# Fitting a minibinder to the loops of the sulfurtransferase Tum1

The surface covered by the binder in this run was a patchwork of loops and short stretches of helix, mixing hydrophobic side chains, charged groups and exposed backbone. It belongs to Tum1, the probable 3-mercaptopyruvate sulfurtransferase of Schizosaccharomyces pombe.

Target sequence: MFSVGKKISFILPIKGVLQKLKDNAQKTVLLDATWYLPTDTKNGKKEYLESRLPGAQYFDIDEAKDHKNPLPHMLPPADEFASYVGKLGIDRNTNVIIYDRKGFFSSPRVFWTFKVFGHEHVFLFPNAFNAWKTEGLELETGEPRTPKPVVYEGAKLNKDLVASFDDIVKVIESPDAAGVHIVDARAHERFLGNVPESRPGLASGHIPTSINIPFTETTAAGITAPKPEEDLEKVFSSHGLTDKSVPIITSCGSGVTASVLFAALKECGFKDVRVYDESWSGYGKRANEDSSLLATGP

Starting minibinder, 80 residues: DKYVRIRISGVDPELLRKFAEMVIRIAEKYGVKVEIYVDGDTIEITLRGLSEDTAEWLIFELRWLAWELGIKVEVEFRKE

Backbone model:
Amino acid sequence: MFSVGKKISFILPIKGVLQKLKDNAQKTVLLDATWYLPTDTKNGKKEYLESRLPGAQYFDIDEAKDHKNPLPHMLPPADEFASYVGKLGIDRNTNVIIYDRKGFFSSPRVFWTFKVFGHEHVFLFPNAFNAWKTEGLELETGEPRTPKPVVYEGAKLNKDLVASFDDIVKVIESPDAAGVHIVDARAHERFLGNVPESRPGLASGHIPTSINIPFTETTAAGITAPKPEEDLEKVFSSHGLTDKSVPIITSCGSGVTASVLFAALKECGFKDVRVYDESWSGYGKRANEDSSLLATGP
Amino acid sequence: DKYVRIRISGVDPELLRKFAEMVIRIAEKYGVKVEIYVDGDTIEITLRGLSEDTAEWLIFELRWLAWELGIKVEVEFRKE
């Protein structure tokens, strides 16, 4: 008896990672995308400077953003994205494998960012440090390697992966005719409107018609990895997400955890998934000034 | 014996109660014991029966929740 099961996924186990690192036909770059809350005692850049997967470069989501936009973590302009990743030694043909130290938390945001700018050779490596240690492999310490900068050509924003505020308004103005699911990755009590928002000027509640799937429902305990695909399908179907051809827009506070849902939905074969990059940071301000934009409760 | 302790003070009592309810749900998710002490506007929550790995995951999720709610928390992990 033999078992045959080969699944080609953008979420790589360590053996898939090691195979791409050995492939001489195509350059592979590991990215450390570790990010923590500003109030956390840990710092992702500091941890990267102490140790990393061998040859990994650091991708800082707080630097690779639109610096002219006051909203947090907004996508950079395409030319600034190209310049940023080119300095990391990444060109259009580079395999990019992204990890974060929590496992499956901030790396999906960077994955989505690459997909948005048309980079197809991009992958996620959940549970990277534990998997590396279990395989008996050494971390790199000391000064990080300085990559040779390259030119990144052809970065162009793919509007099919990004939702705007106007896209949200079209959905809520004609919810049955739109046929789009808006999925909110935030904590349930924020969705309900039962707690005040920490940022001033934001309404408490959610986008009308949206459903709530807190992002931790899609992860293993401890957020080290996504749940297995069959368990993810149970999570999504329990919230009414069964037709994989129906468009989905994910949202959260600032676009980080909405990208966790993006990756989980794509892994399950949902064909049309966009992230609302402004998320509640932008929307909640408008909803505070216009009650027709605000819903509370279930 | 290992425990995670969370201390909060100076928070509106309604918000404090909702936070405690959310902490109880998170504790159930991780299969840990929860003890809650409330004294006026102060709450102390102790989570027990956990491994170091579980503690790390719990602390991250609890800090994320507190941040989303605008609550400042003091979090302590002890190995005894």
């Amino acid at each position: 008896m033999f078992s045959v099961g080969k699944k080609i996924s953008f979420i790589l186990p360590i053996k898939g990672v090691l195979q791409k690192l050995k492939d001489n036909a195509q350059k592979t770059v590991l990215l450390d995308a570790t990010w923590y809350l500003p109030t956390d005692t840990k710092n992702g850049k500091k941890e990267y400077l102490e140790s990393r997967l061998p040859g990994a470069q650091y991708f800082d989501i707080d630097e690779a953003k639109d610096h002219k936009n006051p909203l947090p973590h907004m996508l950079p302009p395409a030319d600034e994205f190209a310049s940023y990743v080119g300095k990391l030694g990444i060109d259009r043909n580079t395999n990019v494998i992204i990890y974060d130290r929590k496992g499956f938390f901030s790396s999906p945001r960077v994955f989505w960012t690459f997909k948005v700018f048309g980079h197809e050779h991009v992958f996620l490596f959940p549970n990277a440090f534990n998997a590396w240690k279990t395989e008996g492999l050494e971390l790199e310490t000391g000064e990080p390697r300085t990559p040779k900068p390259v030119v990144y050509e052809g970065a162009k924003l793919n509007k099919d992966l990004v939702a705007s505020f106007d896209d949200i308004v079209k959905v809520i103005e004609s919810p049955d005719a739109a046929g789009v699911h808006i999925v909110d990755a935030r904590a349930h009590e924020r969705f309900l409107g039962n707690v005040p928002e920490s940022r001033p000027g934001l309404a408490s509640g959610h986008i009308p018609t949206s459903i709530n799937i807190p992002f931790t429902e899609t992860t293993a305990a401890g957020i080290t990895a996504p749940k297995p695909e069959e368990d993810l399908e149970k999570v999504f179907s329990s919230h009414g997400l069964t037709d994989k051809s129906v468009p989905i827009i994910t949202s959260c506070g600032s676009g980080v955890t909405a990208s966790v849902l993006f990756a989980a939905l794509k892994e399950c074969g949902f064909k049309d998934v966009r992230v609302y990059d402004e998320s509640w940071s932008g929307y909640g301000k408008r909803a505070n000034e216009d009650s027709s934009l605000l819903a509370t409760g279930p | 014996d290992k425990y995670v302790r969370i201390r909060i003070s100076g928070v509106d009592p309604e918000l404090l109660r909702k936070f405690a309810e959310m902490v109880i749900r998170i504790a159930e998710k991780y299969g840990v014991k929860v003890e809650i002490y409330v004294d006026g506007d102060t709450i102390e929550i102790t989570l027990r029966g956990l491994s170091e790995d579980t503690a790390e995951w719990l602390i991250f999720e609890l800090r994320w929740l507190a941040w989303e709610l605008g609550i400042k928390v003091e979090v302590e992990f002890r190995k005894e």

On the target, the site took in the loop from Tyr36 to Asp40, Lys102 and Phe105, much of the stretch from Ala185 to Val195, the helical pair Phe215 and Thr216, and the loop from Ala221 to Thr224. All structures here were computed, so every effect on binding is a prediction rather than a measurement. In each round, a script made substitutions in the working design, meaning the best sequence so far.

## Round 1: E61Y+W67Y

E61Y+W67Y was predicted to boost binding greatly, and the variant became the working design. The starting binder could not be placed reliably on the target, so there were no earlier contacts to compare. Now its helix 2 lay along the site, with Tyr61 against the target's Thr216 and Tyr67 against the target's Leu37, Pro38 and Thr39.

Replacing glutamate at position 61 may have avoided burying a charge, and a tyrosine ring is a natural partner for proline and leucine. Since the substitutions came together, neither could take the credit alone.

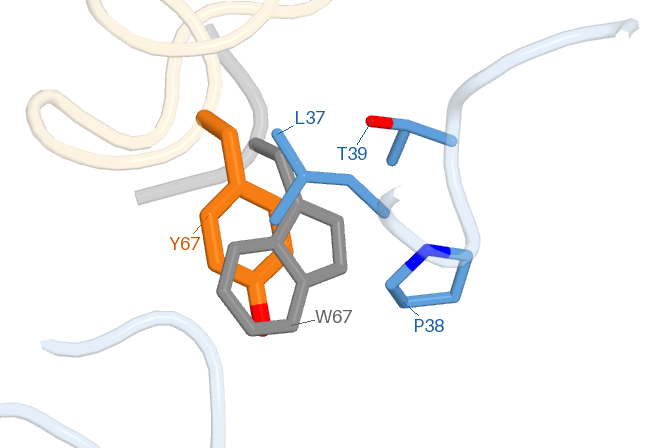
W67Y beside target Leu37, Pro38 and Thr39, with the old side chain gray, the new one orange and the target's residues blue. These views use one predicted model apiece and draw its polar contacts as dashes; the description keeps to bonds found in a majority of the models.

## Round 2: M22E+T54L

Predicted binding was stronger with M22E+T54L, and both were kept. Met22, in binder helix 1, had grazed the target's Glu189, whereas Glu22 made no lasting contact. In helix 2, Thr54 had been clear of the target, and Leu54 just reached its Gly222.

Elsewhere, binder Trp64 gained contact with target Arg186, while binder Phe60 left target Tyr36 and binder Arg63 let go of target Thr39 and Asp40. These mixed changes did not explain the improvement.

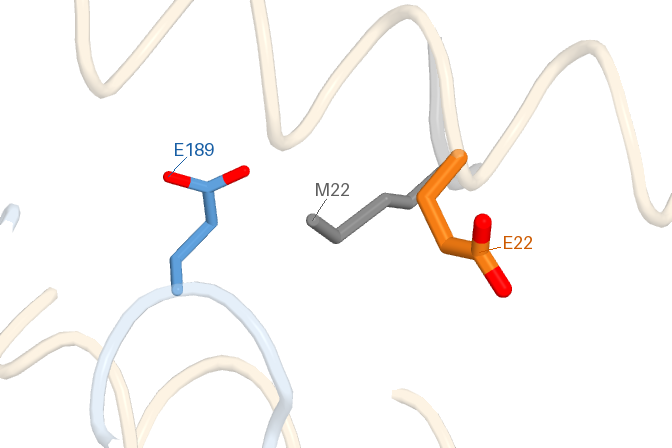
M22E shown with the target's Glu189.

## Round 3: D12N+G40N+D53Y

With D12N+G40N+D53Y, predicted binding was far weaker, and the working design stood. In the binder's loops, Asn12 brushed target Asn194, which Asp12 had not, and position 40 stayed out of contact. In helix 2, Asp53 had lightly touched target Gly222, whereas Tyr53 leaned on target Asn130.

Binder Trp57 also shifted from target Gly222 to Thr224, among other rearrangements. A bulky ring at position 53 may have nudged the helix, but this round alone could not separate the substitutions.

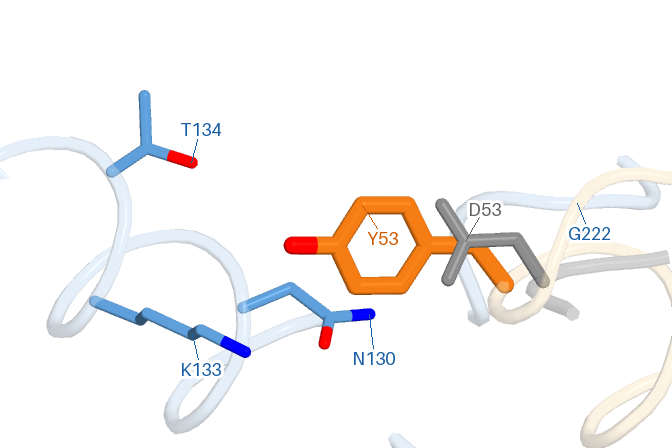
D53Y among target Asn130, Lys133, Thr134 and Gly222.

## Round 4: E68D

E68D left predicted binding about the same and was not adopted. Glu68, in binder helix 2, had formed a salt bridge with target Arg190 and a hydrogen bond to the backbone of target Ala187. The shorter aspartate preserved both, though it no longer reached target Arg186.

Binder Arg63 gained a salt bridge with target Asp40, and binder Trp64 lost target Leu37. In this background, either acidic side chain apparently served.

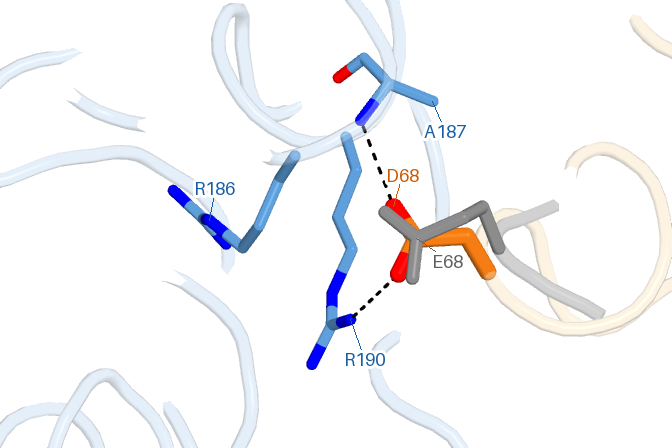
E68D beside target Arg186, Ala187 and Arg190.

## Round 5: T46V

T46V made no appreciable difference to predicted binding, so threonine stayed. Neither side chain engaged the target from this spot in binder strand 3. Valine generally suits a strand, but neither that preference nor some distant changes, including a hydrogen bond from binder Tyr30 to the backbone of target Ala221, brought a net benefit.

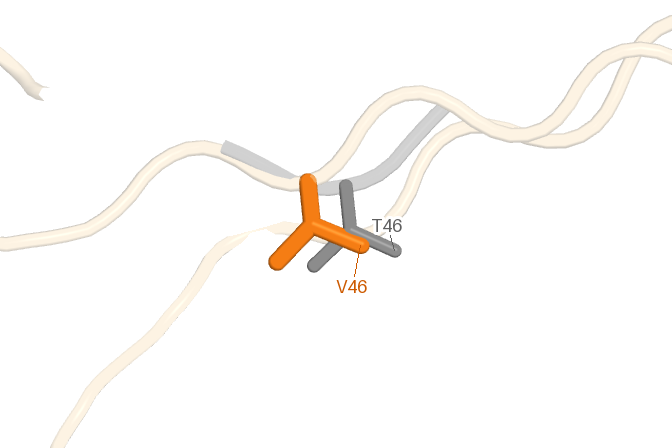
T46V, with no target residue near enough to be drawn.

## Round 6: D12N+G40N+L54T

The combination D12N+G40N+L54T was predicted to boost binding and was carried forward. Binder Asn12 again picked up a light contact with target Asn194, Asn40 remained clear of the interface, and restoring Thr54 removed the leucine's glancing contact with target Gly222.

Further away, the binder's Leu15, Trp57 and Phe60 settled against the target's Glu189, Thr224 and Tyr36, respectively, although contacts with target Arg186 and Val195 were lost. Better seating of these hydrophobic side chains may account for the gain. The same asparagines had appeared in round 3, which made D53Y the likely liability there, with the caveat that position 54 also differed.

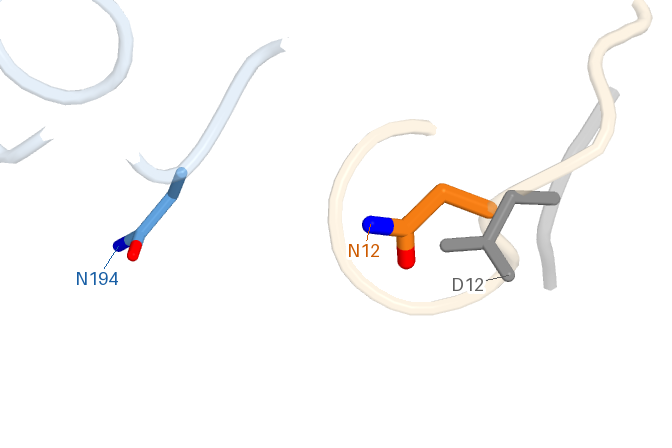
D12N next to the target's Asn194.

## Round 7: D41G+T42K

Predicted binding was essentially unchanged by D41G+T42K, and the pair was dropped. These positions, where a binder loop entered strand 3, had no persistent contact with the target before or after. Making this corner more positive seemed to matter little, as did the accompanying loss of contact between binder Arg63 and target Asp40.

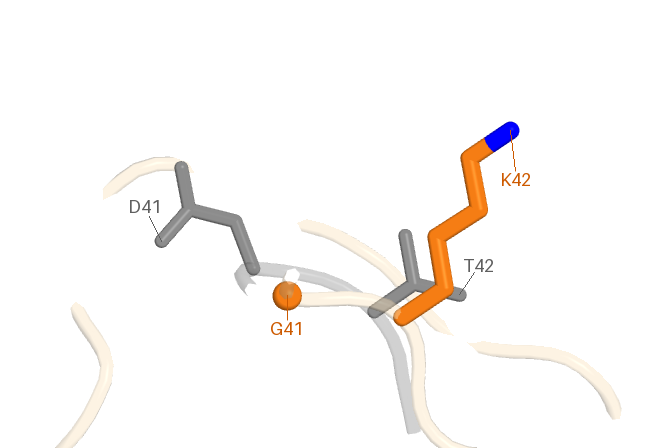
D41G+T42K, with no target residue within drawing distance.

## Round 8: N12D+E22L+N40G

N12D+E22L+N40G was predicted to diminish binding sharply and was discarded. Returning binder position 12 to aspartate removed the touch on target Asn194, while positions 22 and 40 stayed out of contact. Binder Leu15 also came away from target Glu189, and binder Trp57 from target Gly222.

The result fitted the idea that one or both asparagines helped, but a leucine at the possibly exposed position 22 could also have been costly. Residues with little direct contact appeared able to influence how the binder sat.

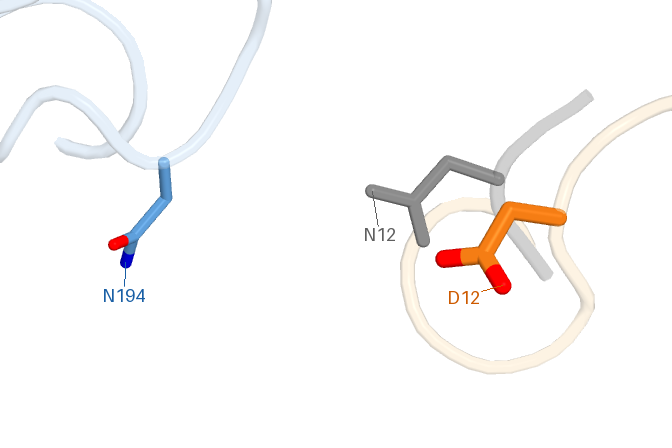
N12D shown with the target's Asn194.

## Round 9: K29E+T42K

After K29E+T42K, predicted binding held about level, and neither substitution was kept. Position 29 in binder helix 1 and position 42 in strand 3 lay off the interface in both versions.

Binder Asp53 gained a salt bridge with target Lys133, and binder Tyr30 a hydrogen bond to the backbone of target Ala221, while binder Arg63 lost target Asp40. As in round 5, extra polar contacts did not amount to a better design.

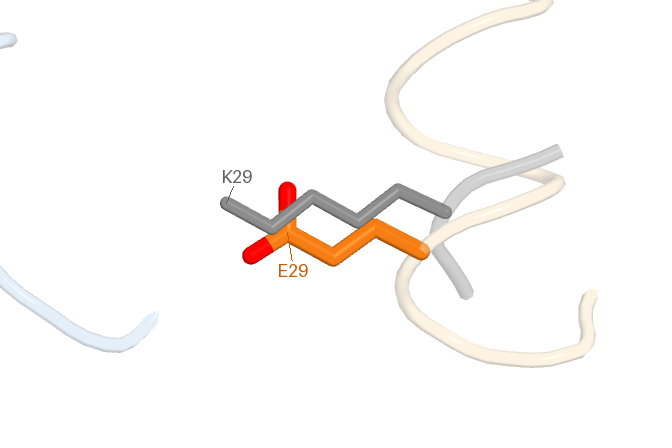
K29E, with no target residue close enough to appear.

## Round 10: E56Y+F60M

Predicted binding became much weaker with E56Y+F60M, which was rejected. In binder helix 2, Glu56 had only skimmed target Lys102, but Phe60 had nestled among the target's Tyr36, Lys102, Phe105 and Ile223. The variant had no dependable placement, so its contacts could not be interpreted.

Aromatic rings, an isoleucine and the aliphatic stem of a lysine make good surroundings for phenylalanine, and flexible methionine may have filled them poorly. Crowding by the binder's new Tyr56 was also possible.

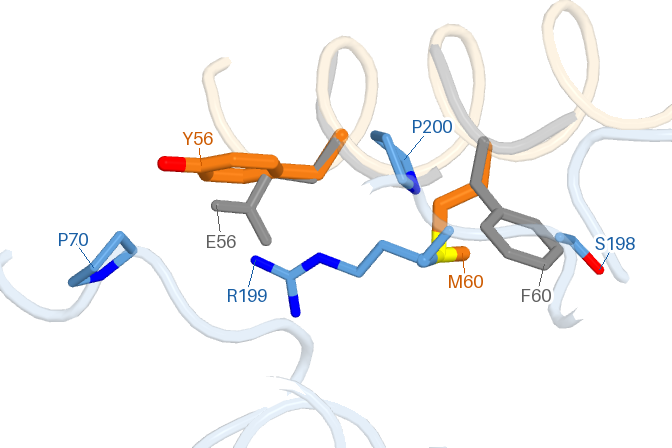
E56Y+F60M, with the old binder laid onto the new pose and target Pro70, Ser198, Arg199 and Pro200 drawn.

## Round 11: E44T

E44T was roughly neutral for predicted binding and was not retained. Neither glutamate nor threonine reached the target from binder strand 3. Salt bridges appeared from binder Asp53 to target Lys133 and from binder Arg63 to target Asp40, but both had turned up before without a benefit, suggesting that they contributed little.

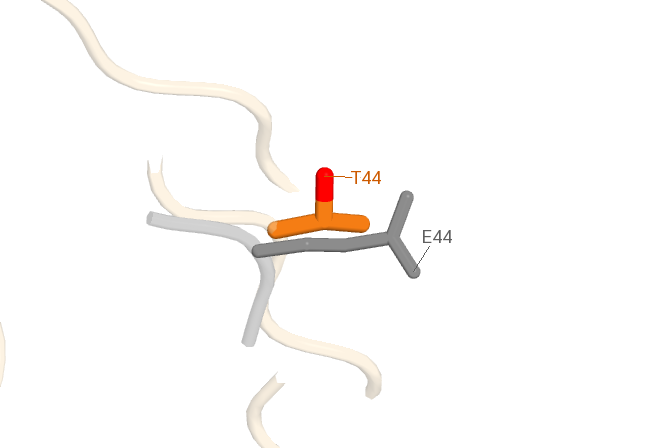
E44T, with no target residue near enough to show.

## Round 12: L69M

L69M was predicted to boost binding slightly and entered the working design. At the end of binder helix 2, Leu69 had rested against target Glu189, whereas Met69 made lighter contact with both Glu189 and Val195 of the target. Binder Arg63 lost its contact with target Asp40.

The longer, unbranched methionine may have adapted better to this edge of the site, though such faint contacts offered only a tentative explanation.

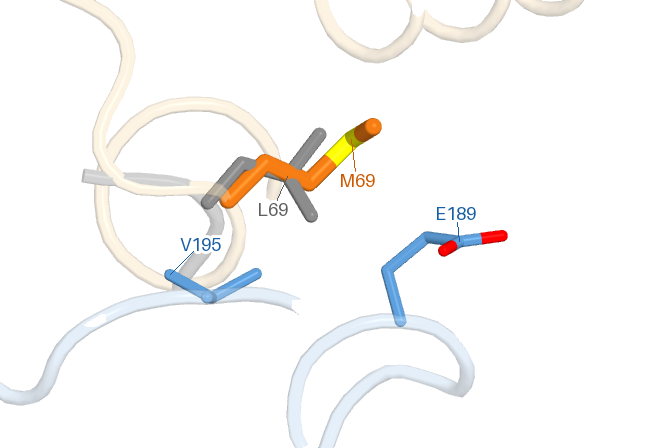
L69M beside target Glu189 and Val195.

## Round 13: E68D

E68D, tried on the updated working design, made predicted binding far weaker, so Glu68 stayed. Like the glutamate, binder Asp68 held the salt bridge with target Arg190 and the hydrogen bond to the backbone of target Ala187. However, the binder's Leu15, Trp57 and Phe60 lost the contacts they had gained in round 6, while its Trp64 met target Arg186 and its Met69 pressed closer to target Glu189 and Val195.

The same substitution had been neutral in round 4, before binder positions 12, 40, 54 and 69 changed. Perhaps holding the salt bridge with a shorter side chain pulled the binder out of a seating that the earlier design had never reached. The local contacts alone did not account for the difference.

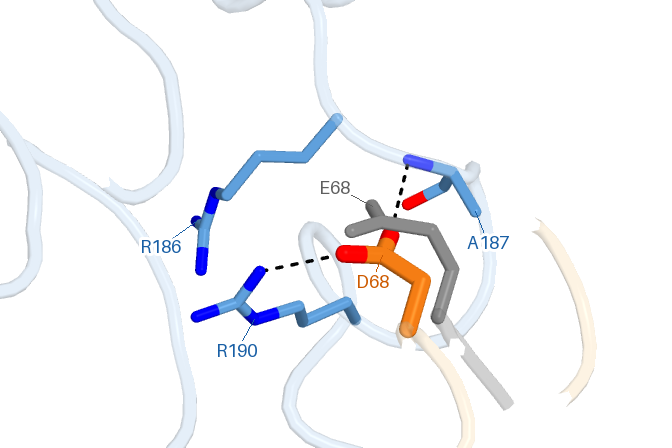
E68D with the target's Arg186, Ala187 and Arg190.

## Round 14: W57L+Y61Q+G70E

W57L+Y61Q+G70E was predicted to diminish binding greatly and was set aside. Binder Trp57 had lain across the target's Ala221, Gly222 and Thr224, binder Tyr61 had covered target Thr216, and Gly70, in the loop after helix 2, had just met target Val195. The variant could no longer be positioned with confidence.

A loop of small residues offers a surface suited to a broad ring, and leucine and glutamine probably could not replace the lost aromatic area. Giving up glycine's backbone freedom at position 70 may have added to the cost.

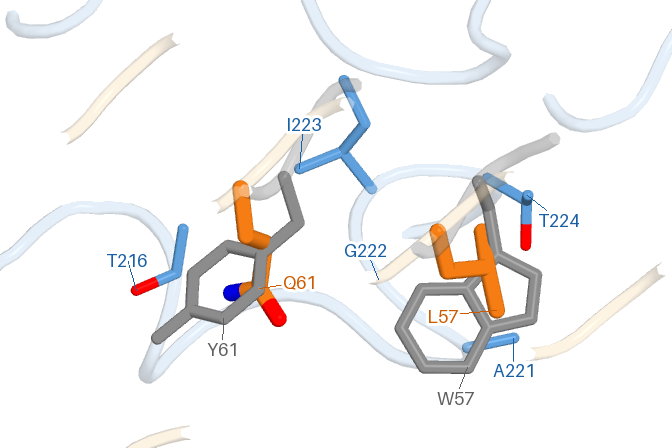
W57L+Y61Q with target Thr216, Ala221, Gly222, Ile223 and Thr224.

## What this target wants from a binder

The best design overall was the one from round 12, carrying D12N+M22E+G40N+E61Y+W67Y+L69M. Its predicted binding was far stronger than that of the start, and its interface was modelled with confidence.

Final sequence: DKYVRIRISGVNPELLRKFAEEVIRIAEKYGVKVEIYVDNDTIEITLRGLSEDTAEWLIFYLRWLAYEMGIKVEVEFRKE

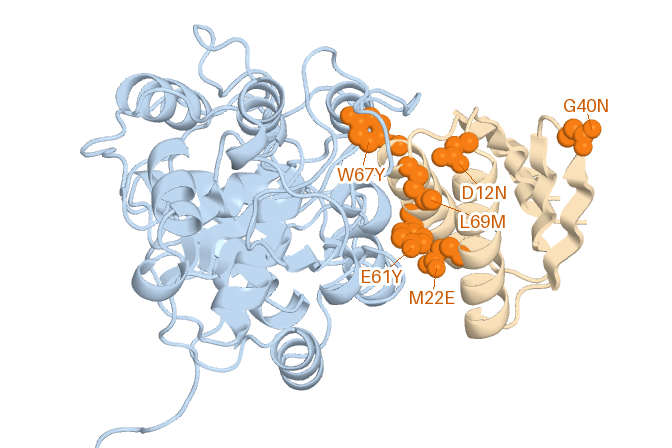
The whole final complex, with the target pale blue, the binder pale orange and the side chains that differ from the start as orange spheres.

The predictions favored an aromatic face on binder helix 2. Trp57 covered the target loop around Gly222, Phe60 sat among target Tyr36, Lys102, Phe105 and Ile223, and Tyr61 met target Thr216. Trp64 spanned target Leu37, Ala187, Phe215 and Thr216, while Tyr67 lay along target Leu37 to Thr39. None of these rings was changed alone, so the evidence supported them as a group.

Beside that face, the models favored complementary charges, with binder Glu68 paired to target Arg190 and binder Lys18, never varied, to target Glu189. Binder Leu15 added hydrophobic contact with target Glu189 and Val195, and methionine was slightly preferred to leucine at binder position 69. Polar residues at binder positions 12, 22 and 40 accompanied predicted gains, probably indirectly.

The predictions argued against combinations that stripped rings from helix 2, against shortening Glu68 in the final background and, less certainly, against tyrosine at binder position 53. Substitutions tried in and beside strand 3 offered no advantage. Above all, the models favored keeping the binder's aromatic face intact, with a glutamate reaching the target's Arg190.